The starting design was a helical minibinder of 90 residues, and its target was a DUF2255 family protein from a Chloroflexota bacterium.

Target sequence: MKGMAKKSEDLLWKLAESDEVDIETRRDAKSPLHRTTIWIVPTEDGIYIRSYKGKKGRWYQEAIANPHVTIRVGRRKGAARAEPEHSPLVIRAVNAAYRKKYGERWPEETKEMFKRSILPTTLRLTPA

Starting binder sequence: SLSAAVRERLEADGERYAEEERRELAERRARGESDDDVPVEDPVLAVLVGMSPEERRAYLRDNPEVYRELYRIFLEDNFGEEGLAYHRSQ

Backbone model:
């Protein structure tokens, strides 16, 4: 049991090392799957994502309606649960993680992730 | 007491900050600028925007770690290193 939980956590953290990942979402079990390329960041406490389109983003709306998502990098897949993160302390740490991972290479795109419309779309990913 | 006076001052400063932020956003909106385009410089300070004093008190009661961080920011902003030393002693 312990080894299975650790392996699951290792996979999601490994996937989060990529600059971009695909998230697969759907509104419910009877709805079509959609795959969207997104950014992903680790902090000391977890793995986080945001919708570049804010709350209007389809994948975000689907993830809110159905938190069971899949993260994919190439052939590798990891099942995850996506849940809203509202703590301003965590959101500040997530901002720092975006700056660390993307800030030098993509400074303009990184600043977009800090907009008032984007911060509330912060979701924490945990292994499913 | 002294603790109560500090709390009252912290609450007044927090409301003034929130009012100033709301006013700035309203001025930007009046210029045709979207709130959605405004970057959030400090998410911890920004939590005050949009909350009434009663909502803020309830939120901070339920989220003491956020209260502690806002208090640290307040002390640093108003008293510098002396404020940070006072905060660490709490």
């Amino acid at each position: 049991m312990k080894g299975m939980a650790k392996k699951s956590e290792d996979l999601l953290w490994k996937l989060a090392e990529s600059d971009e990942v695909d998230i697969e979402t759907r509104r419910d079990a009877k709805s079509p799957l959609h795959r969207t390329t997104i950014w992903i960041v680790p902090t000391e406490d977890g793995i986080y994502i945001r919708s570049y389109k804010g709350k209007k983003g389809r994948w975000y709306q689907e993830a809110i309606a159905n938190p069971h998502v899949t993260i994919r990098v190439g052939r590798r897949k990891g099942a995850a649960r996506a849940e809203p993160e509202h703590s301003p302390l965590v959101i500040r740490a997530v901002n720092a993680a975006y700056r660390k991972k993307y800030g030098e290479r993509w400074p303009e795109e990184t600043k977009e992730m800090f907009k008032r419309s984007i911060l509330p779309t912060t979701l924490r990913l945990t292994p499913a | 007491s002294l603790s109560a006076a500090v709390r009252e001052r912290l609450e007044a400063d927090g409301e003034r900050y929130a009012e100033e932020e709301r006013r700035e956003l309203a001025e930007r909106r009046a210029r045709g600028e979207s709130d959605d385009d405004v970057p959030v410089e400090d998410p911890v300070l920004a939590v005050l925007v949009g909350m009434s004093p009663e909502e803020r008190r309830a939120y901070l009661r339920d989220n003491p770690e956020v209260y502690r961080e806002l208090y640290r920011i307040f002390l640093e902003d108003n008293f510098g290193e002396e404020g940070l030393a006072y905060h660490r002693s709490q």

The binder sat on two neighbouring patches. Its second helix (Pro43, Val44, Val47) and fourth helix (Glu65, Val66, Glu69) gathered around a target helix bearing Pro88, Leu89, Ile91 and Arg92, with Glu69 forming a salt bridge to Arg92. The binder's long loop ran beside the target's Phe114 to Leu119, held by backbone hydrogen bonds from Asp36, Val38 and Val40 and a salt bridge from Asp37.

Each step made one or more swaps in the parent sequence, the best binder up to that point. All structures and outcomes were computed, not measured, and real binding may differ.

## Step 1: Val44 and Arg88

With Val44 to Ala and the binder's Arg88 to Asn, the variant ranked far below the parent sequence for predicted binding. Val44, in the second helix, had rested against the target's Pro88, Leu89 and Arg92, whereas Arg88, in the fifth, had no lasting contact. The variant could not be placed reliably. Alanine may have left a hollow, although the two swaps were not separated.

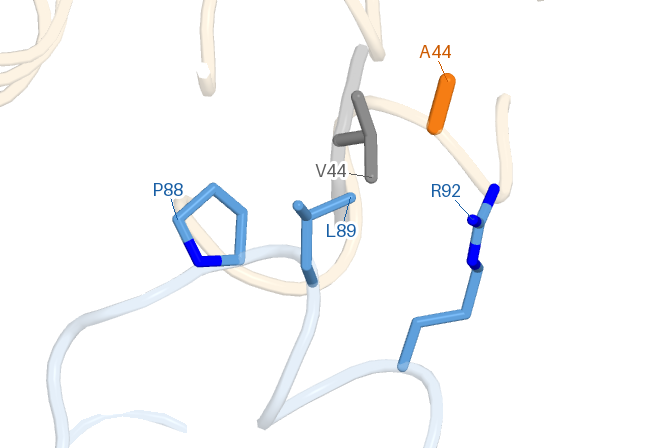
Val44 to Ala, overlaid on the parent's pose, with the old side chain gray, the new one orange and the target's Pro88, Leu89 and Arg92 blue. Each close-up shows one of several predicted models, with close polar atoms joined by dashes; some don't hold up in repeat predictions, and the text doesn't count them.

## Step 2: Val44

Val44 to Phe seemed to hurt predicted binding badly. No dependable pose remained, probably because the ring was too large for the space beside the target's Pro88, Leu89 and Arg92. Together with the previous step, this suggested a site closely fitted to valine.

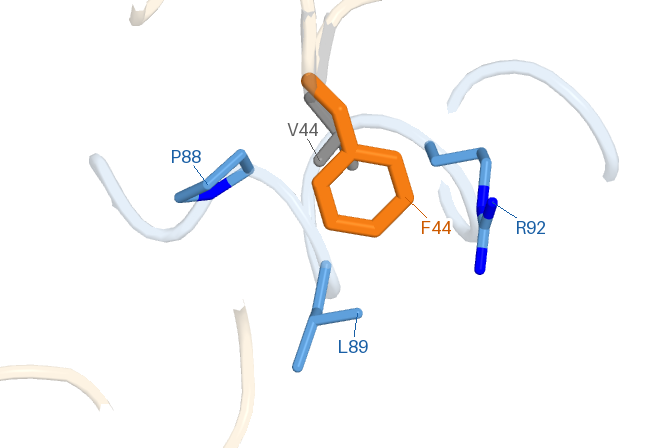
Val44 to Phe beside the target's Pro88, Leu89 and Arg92.

## Step 3: Asp37, Asp42 and Glu69

A variant with Asp37 to Trp, Asp42 to Leu and Glu69 to Asp would be expected to bind far more weakly than the parent sequence. In the loop, Asp37 had paired with the target's Lys115 and Asp42 had grazed its Arg92, the partner of Glu69. Removing two acids and shortening a third may have suited this basic surface poorly, but the pose was too uncertain to tell.

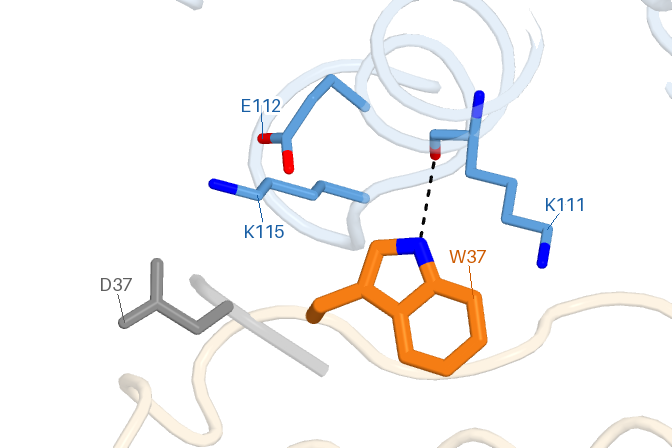
Asp37 to Trp near the target's Lys111, Glu112 and Lys115.

## Step 4: Val38, Val47 and Val66

The model indicated that Val38 to Ile, Val47 to Ile and Val66 to Lys together greatly weakened the interface. Val38 had lain against the target's Arg116, and the two helical valines against its Pro88. No clear binding mode survived. Added bulk or a charge beside that nonpolar proline could have been responsible.

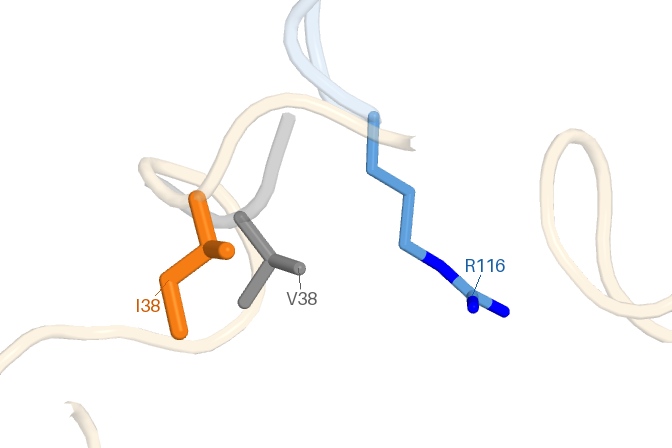
Val38 to Ile beside the target's Arg116.

## Step 5: Asp35 and Asp42

Asp35 to Tyr with Asp42 to Gly ranked much lower than the parent sequence for predicted binding. These loop residues had only brushed the target's Arg116 and Arg92, respectively, so their contacts hardly explained why the pose became unreliable. Lost negative charge or a looser backbone just before the second helix may have contributed.

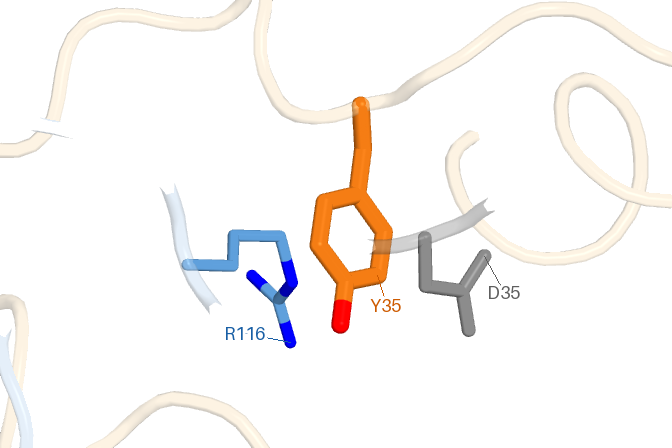
Asp35 to Tyr, overlaid on the parent's pose, near the target's Arg116.

## Step 6: Glu65

Glu65 to Leu seemed to make little difference to predicted binding, and the parent sequence was retained. From the fourth helix, glutamate had leaned on the target's Leu89, while leucine scarcely reached it. A hydrophobic side chain apparently offered no advantage without a close fit.

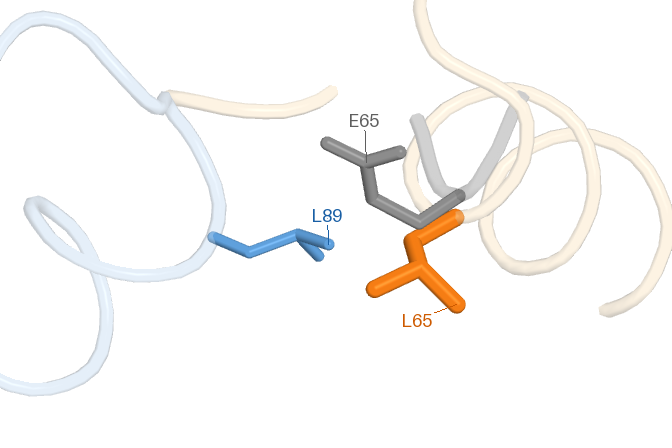
Glu65 to Leu near the target's Leu89.

## Step 7: Pro43

The Pro43 to Ser variant would be expected to bind much more weakly than the parent sequence. At the start of the second helix, proline had nestled against the target's Ile91 and Arg92; with serine, the model found no convincing arrangement. The ring probably supplied both a nonpolar surface and a rigid backbone, which serine lacked.

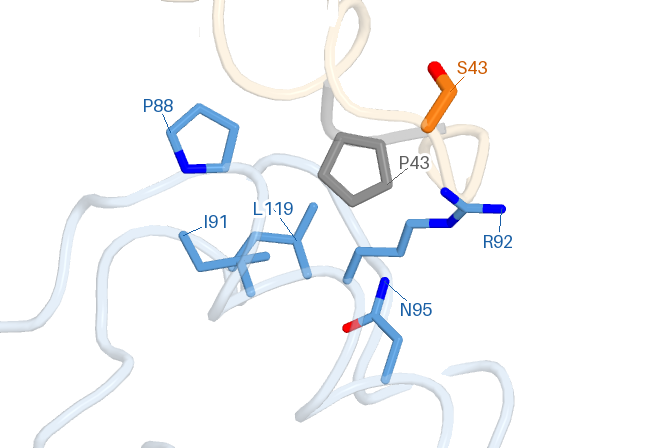
Pro43 to Ser among the target's Pro88, Ile91, Arg92, Asn95 and Leu119.

## Step 8: Ile73

According to the model, Ile73 to Ser left the interface about as strong as before, and the swap was not kept. Neither side chain at this fourth-helix position held a contact with the target. Elsewhere, Asp42 gained a salt bridge to the target's Arg92, while Leu25, in the first helix, came away from the target's Arg116.

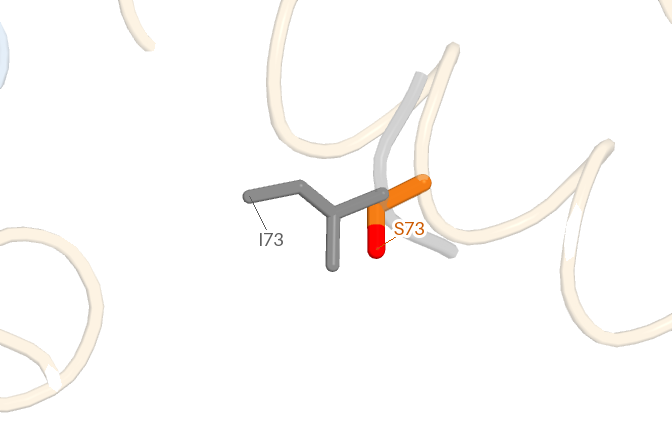
Ile73 to Ser, with the old binder overlaid on the new pose and no target residue close enough to draw.

## Step 9: Asp37 and Pro43

Set against the parent sequence, Asp37 to Arg with Pro43 to Ser ranked far lower for predicted binding. The pose was again uncertain. Arginine replaced the acidic partner of the target's Lys115 with a like charge, but Ser43 had caused a large drop alone, so the cost of that reversal could not be judged.

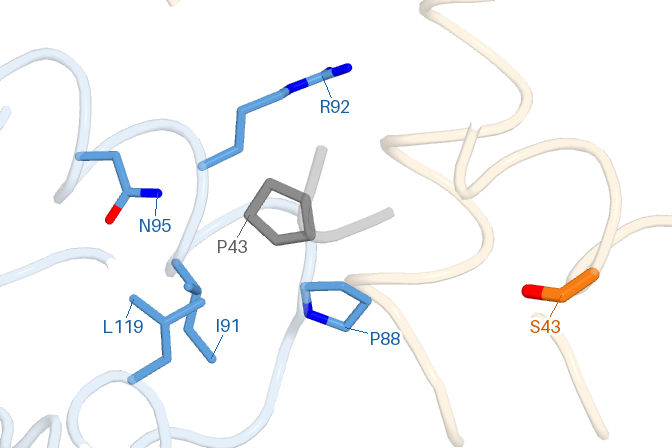
Pro43 to Ser, overlaid on the parent's pose, among the target's Pro88, Ile91, Arg92, Asn95 and Leu119.

## Step 10: Asp35, Asp36 and Glu69

Asp35 to Glu, Asp36 to Lys and Glu69 to Asp together seemed to matter little for predicted binding, so the parent sequence stood. Asp69 kept the salt bridge to the target's Arg92 and the contact with its Leu89, though it packed less against the arginine.

In the loop, Glu35 made no lasting contact, and Lys36 gave up the hold on the target's Ser117 and only skimmed Arg116. The binder's Asp37 perhaps compensated, trading its salt bridge for packing against the target's Lys115 and hydrogen bonds to Ser117. Leu25 again lost its contact.

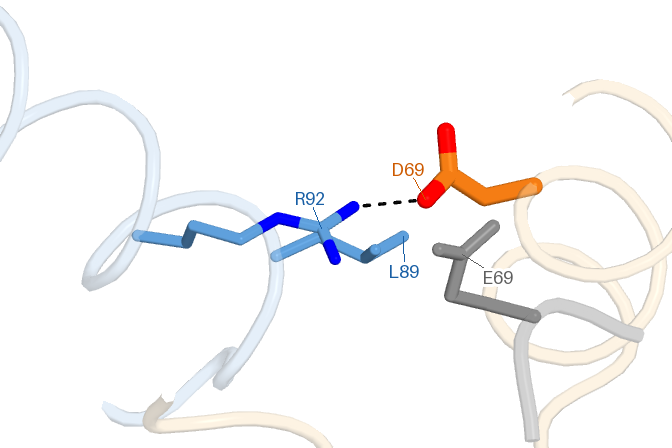
Glu69 to Asp beside the target's Leu89 and Arg92.

## Step 11: Asp36 and Val40

With Asp36 to Ile and Val40 to Trp, one would expect far weaker binding than from the parent sequence. Asp36 had engaged the target's Ser117, and Val40 had bonded to the backbone of the target's Phe114 while fitting against Arg116 and Leu119. No reliable pose emerged. Since position 36 had just tolerated lysine, crowding by tryptophan was the likelier cause, though it was not tested alone.

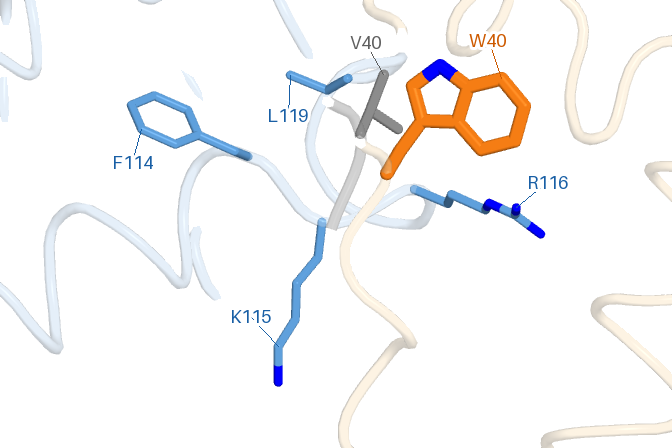
Val40 to Trp beside the target's Phe114, Lys115, Arg116 and Leu119.

## Step 12: Asp37 and Asp42

In the model, Asp37 to Glu with Asp42 to Asn weakened the interface. The first swap lengthened the acid facing the target's Lys115, and the second removed a charge near its Arg92. Although both were chemically modest, the binder's placement became doubtful.

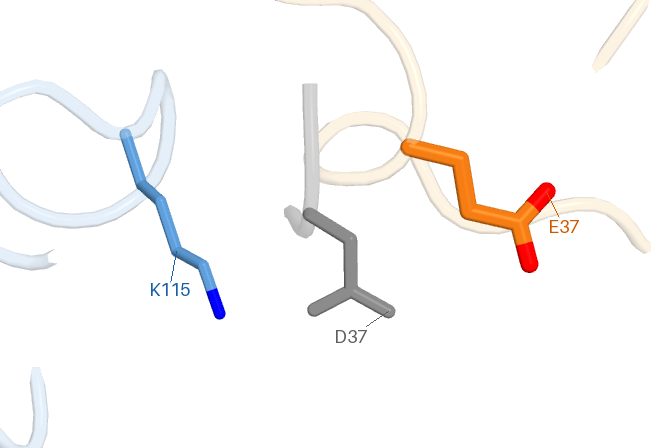
Asp37 to Glu, from the double swap, near the target's Lys115.

## Step 13: Asp37

Asp37 to Glu alone ranked about level with the parent sequence for predicted binding and was not adopted. The salt bridge to the target's Lys115 dwindled to a glancing contact, and Leu25 left the target's Arg116, so neither interaction appeared essential. The previous step's loss therefore pointed to Asn42, alone or in combination with Glu37.

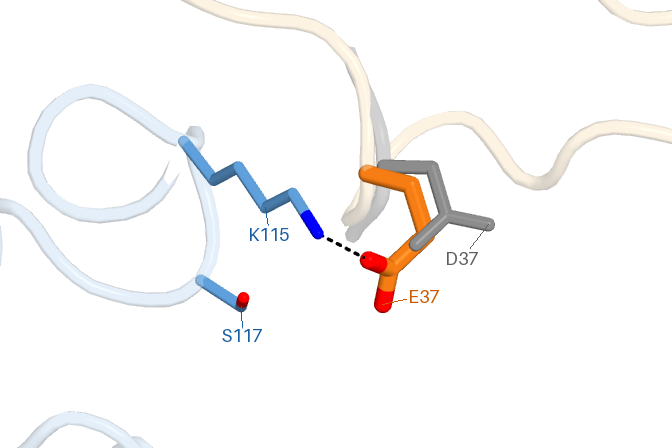
Asp37 to Glu near the target's Lys115 and Ser117.

## Step 14: Val47 and Phe79

Val47 to Pro with Phe79 to Leu appeared very harmful to predicted binding. Val47 had touched the target's Pro88, while Phe79, in the fourth helix, had no regular target contact. The variant lacked a trustworthy pose. Proline may have distorted the second helix, or the smaller leucine may have loosened the binder's fold.

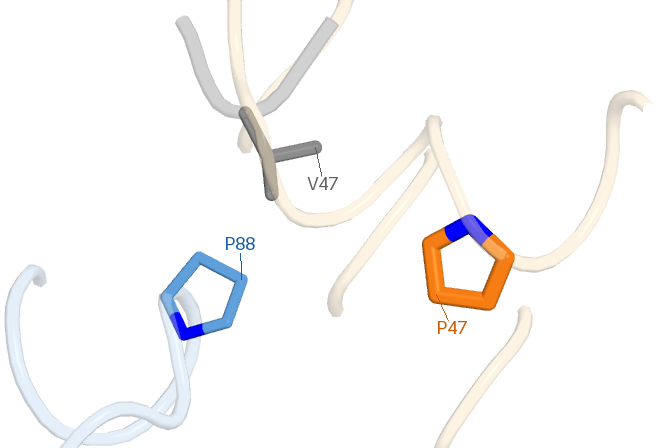
Val47 to Pro, overlaid on the parent's pose, beside the target's Pro88.

## Step 15: Pro39

The Pro39 to Ile variant would be expected to bind more tightly than the parent sequence, which it replaced. This loop proline had made only faint contact with the target's Phe114 and Lys115, whereas isoleucine packed against Lys111 and Lys115. Lysine has a long hydrocarbon stem, and the branched side chain probably gained by covering these stems. Leu25 lost its contact with the target's Arg116 without cancelling the benefit.

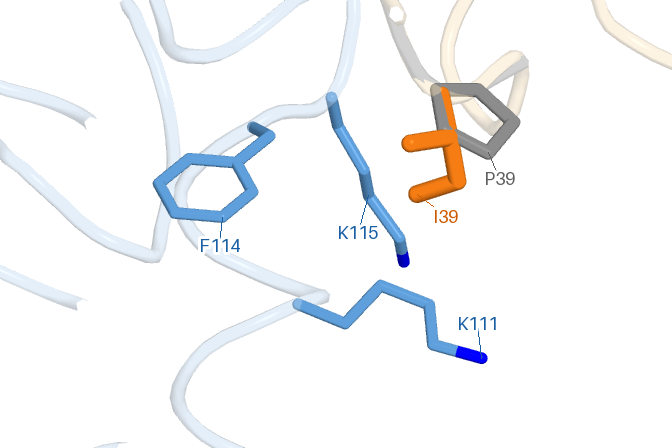
Pro39 to Ile beside the target's Lys111, Phe114 and Lys115.

## Step 16: Glu24 and His87

Added to Ile39, Glu24 to Arg and His87 to Phe strengthened the modelled interface, and both entered the parent sequence. These positions, in the first and fifth helices, had no persistent target contact before or after. Contacts did not explain the gain, which may have come from within the binder.

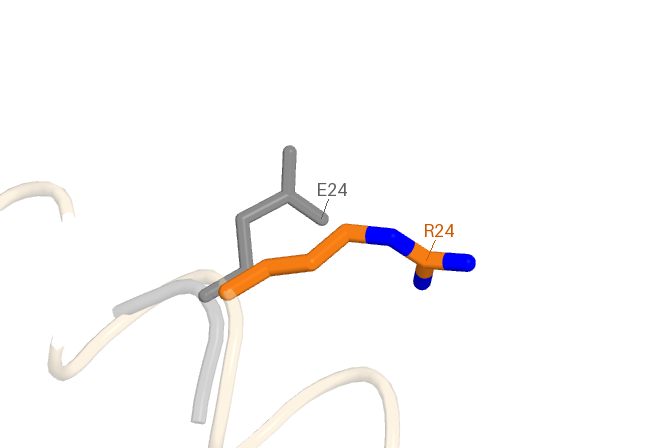
Glu24 to Arg, with no target residue close enough to draw.

## Step 17: Asp37

Compared with the updated parent sequence, Asp37 to Phe ranked far lower for predicted binding and was discarded. The salt bridge to the target's Lys115 vanished, the ring hardly met the lysine, and the pose shifted. Because glutamate had lost that bridge at little cost, the trouble more likely lay in placing a bulky, uncharged ring at this loop position.

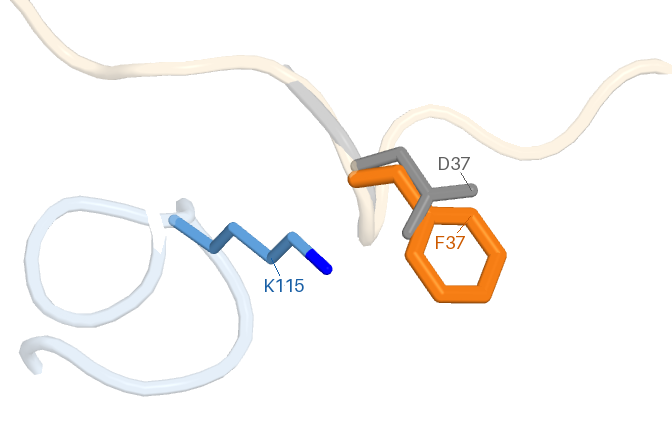
Asp37 to Phe near the target's Lys115.

## Step 18: Val6, Leu10 and Glu41

Val6 to Tyr, Leu10 to Phe and Glu41 to Asn together seemed to help predicted binding, and all were kept. The two first-helix positions stayed clear of the target. In the loop, Asn41 lightly touched the target's Arg99, where glutamate had made no regular contact. So faint a contact explained little, and no single swap could be credited.

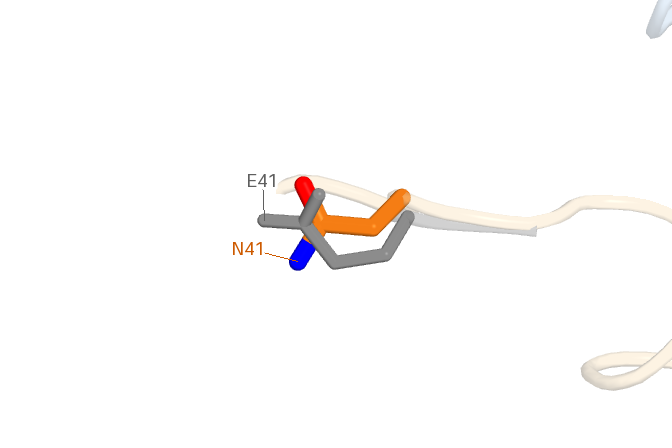
Glu41 to Asn, with no target residue close enough to draw.

## What the target wants from a binder

The best design carried Tyr6, Phe10, Arg24, Ile39, Asn41 and Phe87. It ranked far above the start for predicted binding, and its interface was modelled with confidence.

Final binder sequence: SLSAAYRERFEADGERYAEEERRRLAERRARGESDDDVIVNDPVLAVLVGMSPEERRAYLRDNPEVYRELYRIFLEDNFGEEGLAYFRSQ

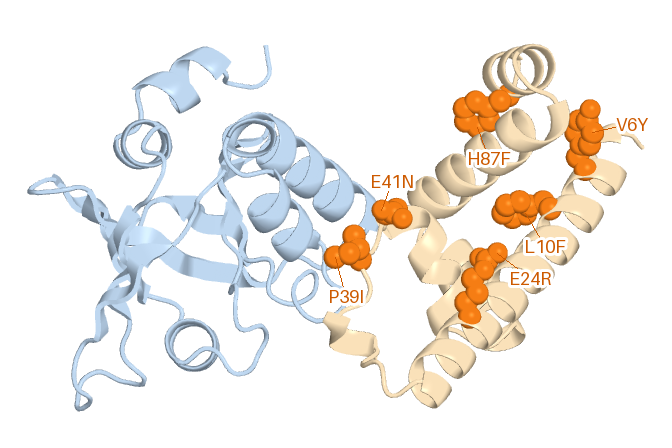
The final complex, with the target pale blue, the binder pale orange and the side chains that differ from the start as orange spheres.

Around the target's Pro88, Leu89, Ile91 and Arg92, the predictions favored compact, nonpolar binder residues: proline at 43 and valine at 44, 47 and 66. The evidence was firmest for Pro43 and Val44, which were each swapped alone. Near the target's Arg92, they favored keeping acids, with either glutamate or aspartate at 69 and aspartate at 42. Every variant lacking Asp42 fared worse, although each carried other swaps.

Along the target's Phe114 to Leu119, the predictions favored a loop that preserved the backbone hydrogen bonds of Val38 and Val40, kept an acid at 37 and offered isoleucine at 39 to the target's Lys111 and Lys115. They argued against an aromatic ring at 37 or 44 and serine at 43 and, less certainly, against tryptophan at 40, proline at 47 and lysine at 66.